User: What surface does this minibinder cover on its target, an EH domain of mouse epidermal growth factor receptor substrate 15?

Target: DKAKYDAIFDSLSPVDGFLSGDKVKPVLLNSKLPVEILGRVWELSDIDHDGKLDRDEFAVAMFLVYCALEKEPVPMSLPPALVPPSKRK

Starting binder: SMSVRARVKALFERVANAVYAMLWKYDDPELKRKLRRLLSELKRLHARAEASDSDRERRRIIRMIRAKEREFMRIAEEFERKLQ

Advisor: It covers a largely helical face, where the target's Leu28, Leu29, Val35, Leu38, Gly39 and Trp42 form a hydrophobic patch. Around it lie Lys25, Glu36, Arg40 and Glu43, with His49 and Met76 in loops. The 84-residue binder meets this face with the first two of its three helices. All structures and binding effects here are model predictions, so experiments might show something different.

User: Call the best design so far the parent. What does asparagine in place of its Arg36 do?

Advisor: Predicted affinity is lower, so the parent stays. Arg36, on helix 2, forms a salt bridge with target Glu43 and rests against target His49. The mutant cannot be placed reliably, but asparagine may be too small to engage that pair.

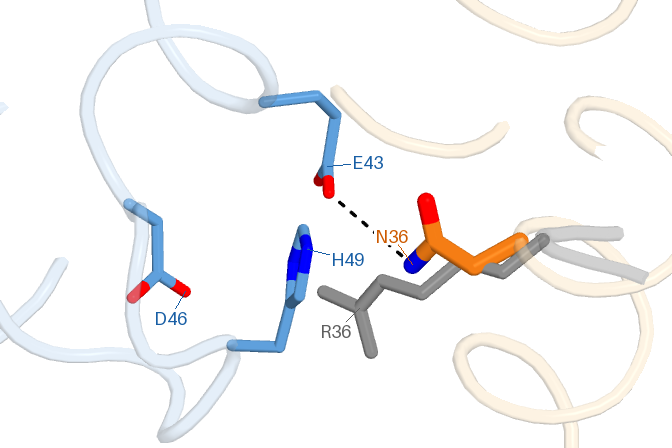
Asparagine in place of binder Arg36, with the old side chain gray, the new one orange, and target Glu43, Asp46 and His49 blue. Here and below, any dashes link polar atoms that lie close in one sampled model; some don't hold up in repeat predictions, and the text doesn't count them.

User: And threonine in place of Trp24?

Advisor: This mutant is predicted to bind far worse and is dropped. From helix 1, Trp24 spreads over the target's hydrophobic patch and Lys25. With threonine, no dependable binding arrangement emerges, probably because a small polar side chain cannot cover that surface.

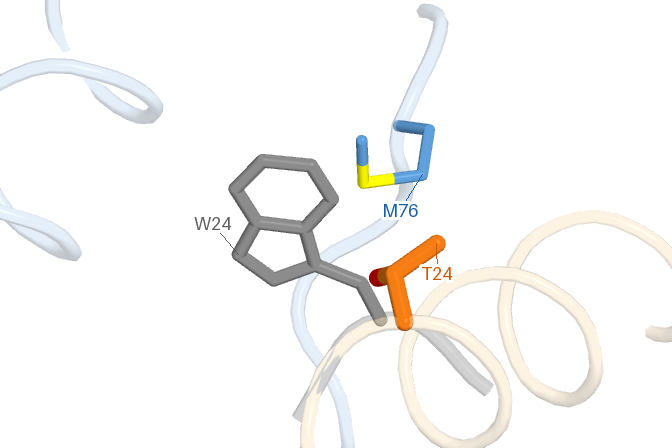
Threonine in place of binder Trp24, with the parent laid onto the mutant's pose and target Met76 drawn.

User: What about alanine in place of Val19, phenylalanine in place of Trp24 and glutamate in place of Arg66?

Advisor: Predicted affinity is higher, and all three enter the parent. Phe24 covers much of the same patch, giving up target Leu28 and Trp42 but adding a backbone hydrogen bond to target Lys25. Binder Lys32 no longer sits near that like charge, while binder Tyr20 loses its hydrogen bond to the target's Met76 backbone. Positions 19 and 66 make no lasting target contact, so phenylalanine is a plausible cause, though it is not tested alone.

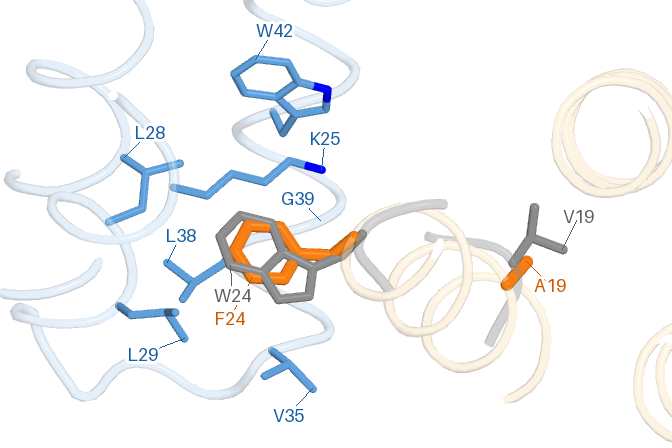
Phenylalanine in place of binder Trp24 and alanine in place of Val19, with target residues including Lys25, Leu29, Val35 and Trp42.

User: How about alanine in place of Leu23, isoleucine in place of Leu39 and valine in place of Ala76?

Advisor: The mutant is predicted to bind much worse and is set aside. Of these residues, only Leu23 steadily touches the target in the parent, at Glu43. Shortening it may remove support, but the mutant's placement is uncertain, and the two new beta-branched residues could also strain their helices.

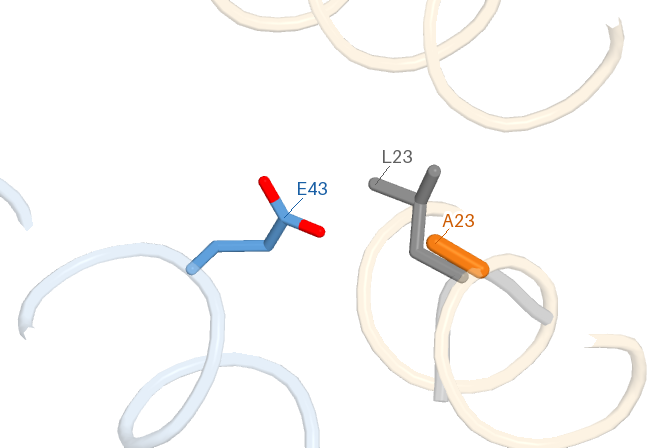
Alanine in place of binder Leu23, with target Glu43.

User: What follows from glutamate in place of Met73 and lysine in place of Glu80?

Advisor: Predicted affinity is slightly lower, so neither is kept. Both lie on helix 3 and have no regular target partner before or after, so contacts do not explain the dip.

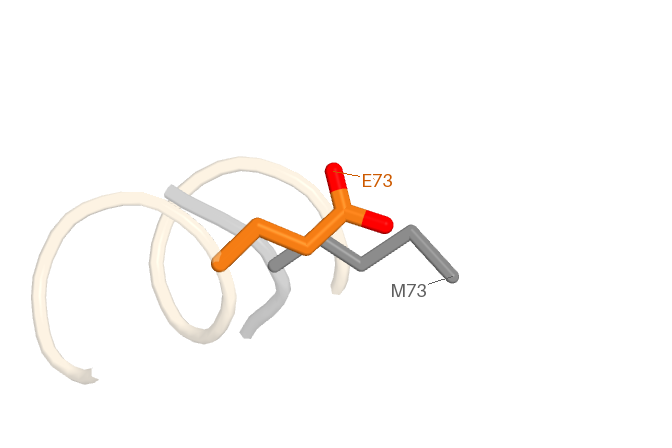
Glutamate in place of binder Met73, with no target residue close enough to draw.

User: And alanine in place of Pro29, arginine in place of Met64 and glutamate in place of Ala67?

Advisor: Predicted affinity is about the same, and the parent stands. Position 29 on helix 2 and the other two on helix 3 hold no consistent target contact in either version. Binder Ala21 loses touch with target Glu36, with no evident net cost.

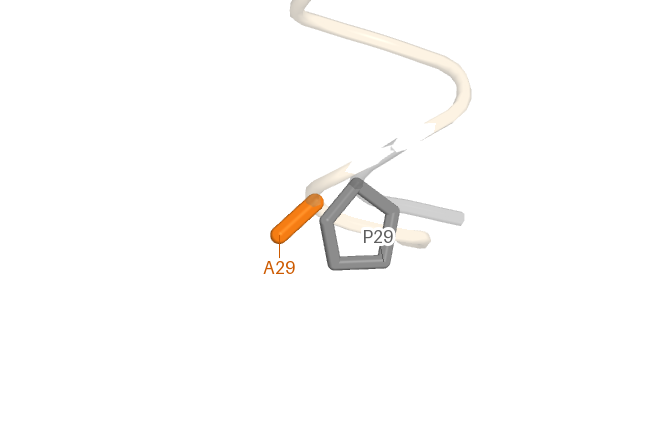
Alanine in place of binder Pro29, with no target residue in range.

User: What does proline in place of Val4 do?

Advisor: It leaves predicted affinity essentially unchanged and is not adopted. Neither residue engages the target. Proline often breaks helices, but may be tolerated this near the start of helix 1.

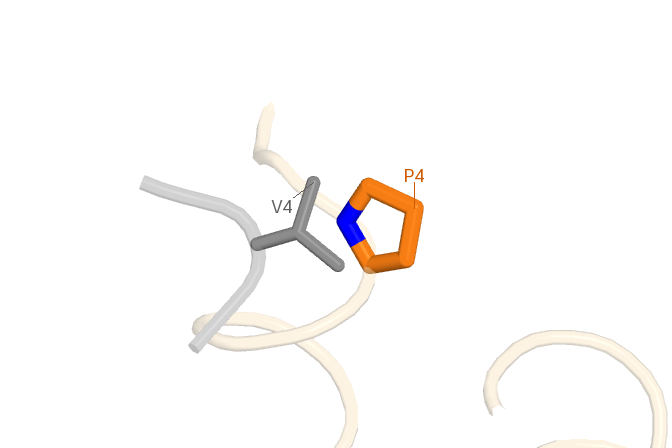
Proline in place of binder Val4, with no target residue nearby.

User: What about alanine in place of Phe24?

Advisor: Predicted affinity is far lower, so phenylalanine stays. Its ring lies against target Lys25, Leu29, Val35, Leu38 and Gly39, whereas the mutant finds no convincing seat. As with threonine, the likely problem is too little nonpolar bulk.

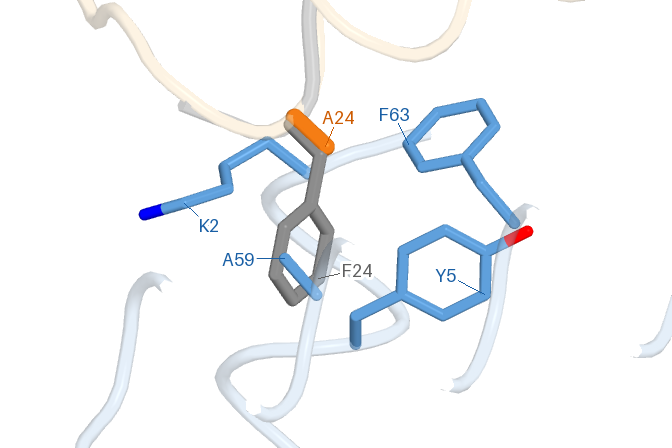
Alanine in place of binder Phe24, with the parent laid onto the mutant's pose and target Lys2, Tyr5, Ala59 and Phe63 drawn.

User: And asparagine in place of Tyr20?

Advisor: That mutant is predicted to bind far worse and is discarded. Tyr20, on helix 1, lies across target Gly39, Arg40 and Glu43, and asparagine no longer reaches Glu43. Binder Phe24 and Lys25 pick up target Trp42 and Val35, but binder Asn17, Arg36 and Lys43 lose interactions with target Glu36, His49 and Met76, respectively. A flat ring probably suits the surface that glycine leaves open.

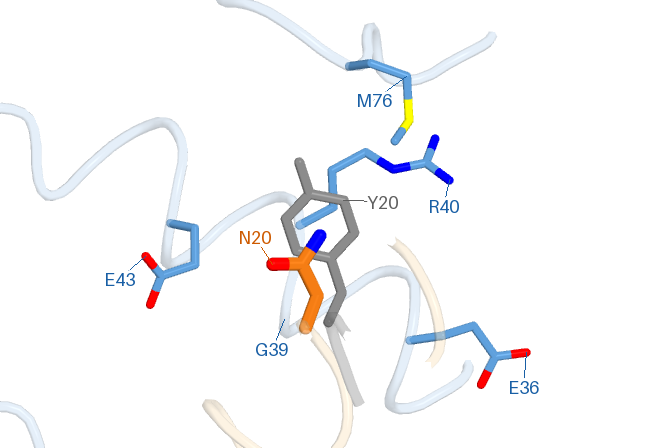
Asparagine in place of binder Tyr20, with target Glu36, Gly39, Arg40, Glu43 and Met76.

User: How about valine in place of Ala19, isoleucine in place of the binder's Leu38 and glutamate in place of Met73?

Advisor: Predicted affinity is lower, and the parent is retained. None of these positions steadily meets the target, before or after. Binder Tyr20 regains its hydrogen bond to target Met76, and binder Asp27 forms a salt bridge with target Lys25 while nearing the like-charged target Asp22. These mixed changes offer no clear explanation.

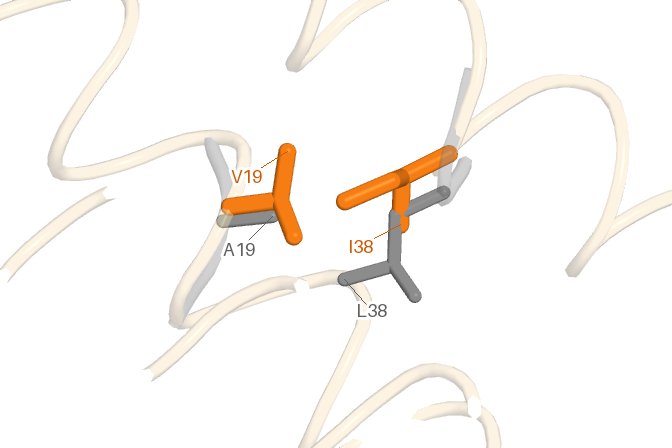
Valine in place of binder Ala19 and isoleucine in place of binder Leu38, with no target residue nearby.

User: What happens with histidine in place of Tyr20?

Advisor: The mutant is predicted to bind better and becomes the parent. His20 keeps tyrosine's contacts with target Gly39, Arg40 and Glu43 and adds Glu36, while binder Ala16 now meets target Met76. A compact polar ring seems to suit these charged neighbors while preserving the coverage that asparagine lacks.

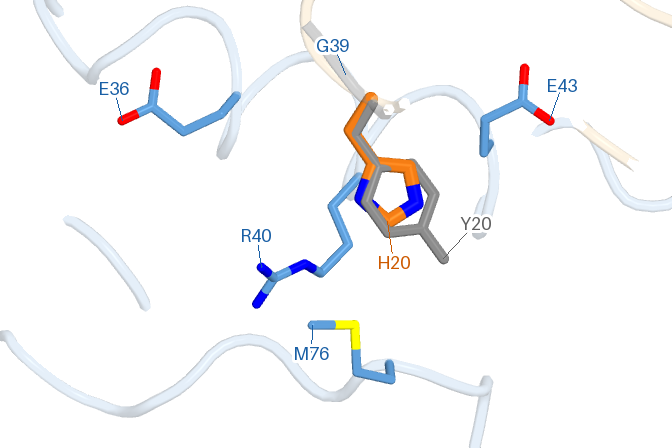
Histidine in place of binder Tyr20, with target Glu36, Gly39, Arg40, Glu43 and Met76.

User: And tyrosine in place of Leu23 with histidine in place of Arg36?

Advisor: Predicted affinity is slightly higher, and both carry forward. Where leucine touches only target Glu43, Tyr23 also reaches Trp42 and hydrogen-bonds to His49. His36 stays against target His49 and trades arginine's salt bridge for hydrogen bonds to Glu43 and His49. The binder shifts, so its His20 hydrogen-bonds to target Glu43, its Phe24 meets target Trp42, and its Lys25 gains a backbone hydrogen bond with the target's Lys25. This network may offset the lost salt bridge, though neither substitution can be credited alone.

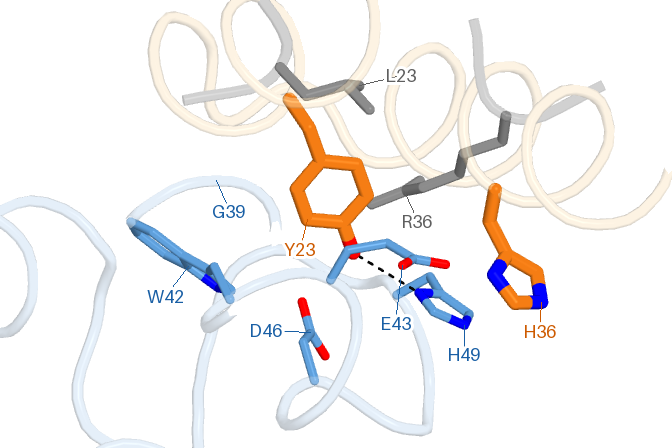
Tyrosine in place of binder Leu23 and histidine in place of Arg36, with target Gly39, Trp42, Glu43, Asp46 and His49.

User: What about lysine in place of Asn17?

Advisor: With lysine, the design is predicted to bind better and becomes the parent. This helix 1 position still leans on target Glu36 but loses its hydrogen bond to target Arg40. A positive charge near the glutamate may help, although no salt bridge appears.

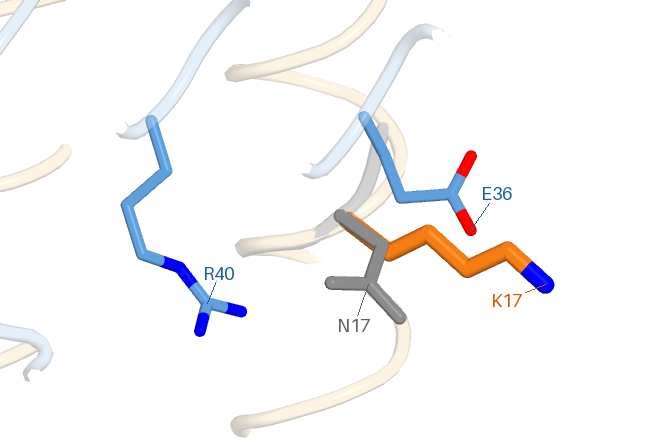
Lysine in place of binder Asn17, with target Glu36 and Arg40.

User: How do methionine in place of His20 and arginine in place of Tyr23 fare?

Advisor: Predicted affinity is much lower, and neither is kept. The parent's rings hydrogen-bond to target Glu43 and His49 and cover Gly39 and Trp42. Flexible chains may be unable to reproduce that fit, but the mutant has no trustworthy placement and the two effects cannot be separated.

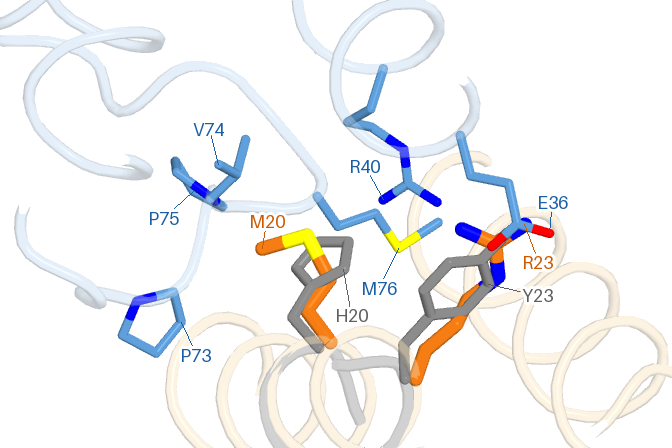
Methionine in place of binder His20 and arginine in place of Tyr23, with the parent laid onto the mutant's pose and target residues including Glu36, Arg40 and Met76.

User: And asparagine in place of Lys17, tyrosine in place of His20 and leucine in place of Tyr23?

Advisor: Restoring these starting residues gives far lower predicted affinity, so the parent stays. Asn17 still touches target Glu36, but Tyr20 lacks histidine's Glu36 contact and Glu43 hydrogen bond. Leu23 gives up target Trp42 and His49, though it gains a backbone hydrogen bond to Lys25. Binder Ala21 also loses target Glu36, and Phe24 loses target Leu28 and Trp42, suggesting that these positions help seat their neighbors.

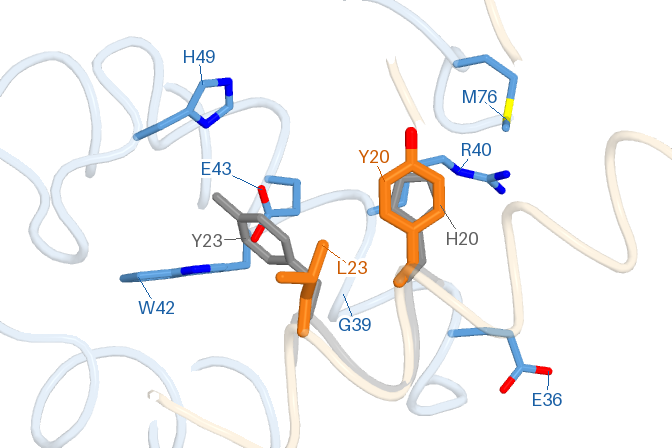
Tyrosine in place of binder His20 and leucine in place of Tyr23, with target residues including Glu36, Trp42, Glu43 and His49.

User: What about isoleucine in place of Phe24, tyrosine in place of the binder's Lys25 and asparagine in place of Lys43?

Advisor: This mutant is predicted to bind far worse and is not kept. In the parent, Phe24 covers the hydrophobic patch, and both it and binder Lys25 make backbone hydrogen bonds with target Lys25. Lys43, on helix 2, forms a salt bridge with target Glu43 and a hydrogen bond to the Met76 backbone. Where the mutant sits is unclear. Losing the ring is a plausible cause, but any of the three could contribute.

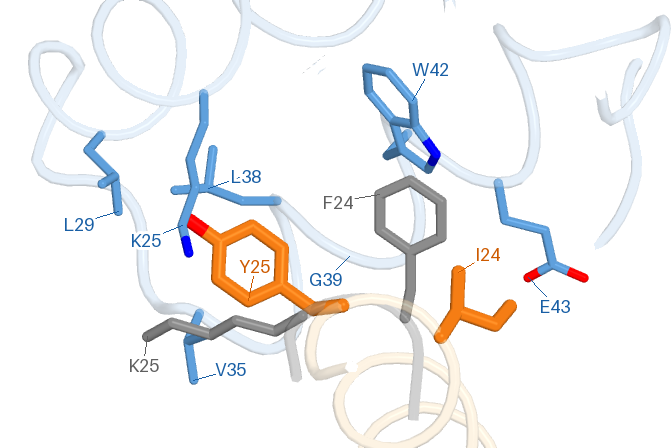
Isoleucine in place of binder Phe24 and tyrosine in place of binder Lys25, with the parent laid onto the mutant's pose and target residues including Lys25, Val35 and Trp42.

User: Which design comes out best overall?

Advisor: The current parent, which is predicted to bind far better than the start, with a confidently modelled interface. Its substitutions give it Lys17, Ala19, His20, Tyr23, Phe24, His36 and Glu66.

Final binder: SMSVRARVKALFERVAKAAHAMYFKYDDPELKRKLHRLLSELKRLHARAEASDSDRERRRIIRMIEAKEREFMRIAEEFERKLQ

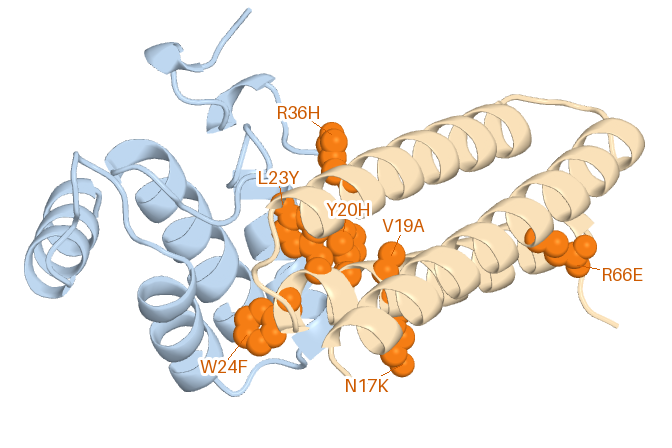
The final complex, with the target pale blue, the binder pale orange and side chains that differ from the start as orange spheres.

User: So what does this target want from a binder?

Advisor: The predictions favor a cluster of rings on helix 1. Position 24 takes an aromatic such as phenylalanine over the hydrophobic patch, and position 20 does best with histidine lying across target Gly39, between Glu36 and Glu43. Tyrosine at 23 with histidine at 36 on helix 2 is modestly favored, supplying hydrogen bonds to target His49 and Glu43. Lysine is preferred at 17, beside target Glu36, and binder Lys43 links target Glu43 and Met76, though it is never changed alone.

They disfavor small side chains at 24, asparagine at 20 or 36, and exchanging the rings at 20 and 23 together for flexible chains. Mutants changed only away from the interface bring no predicted gain.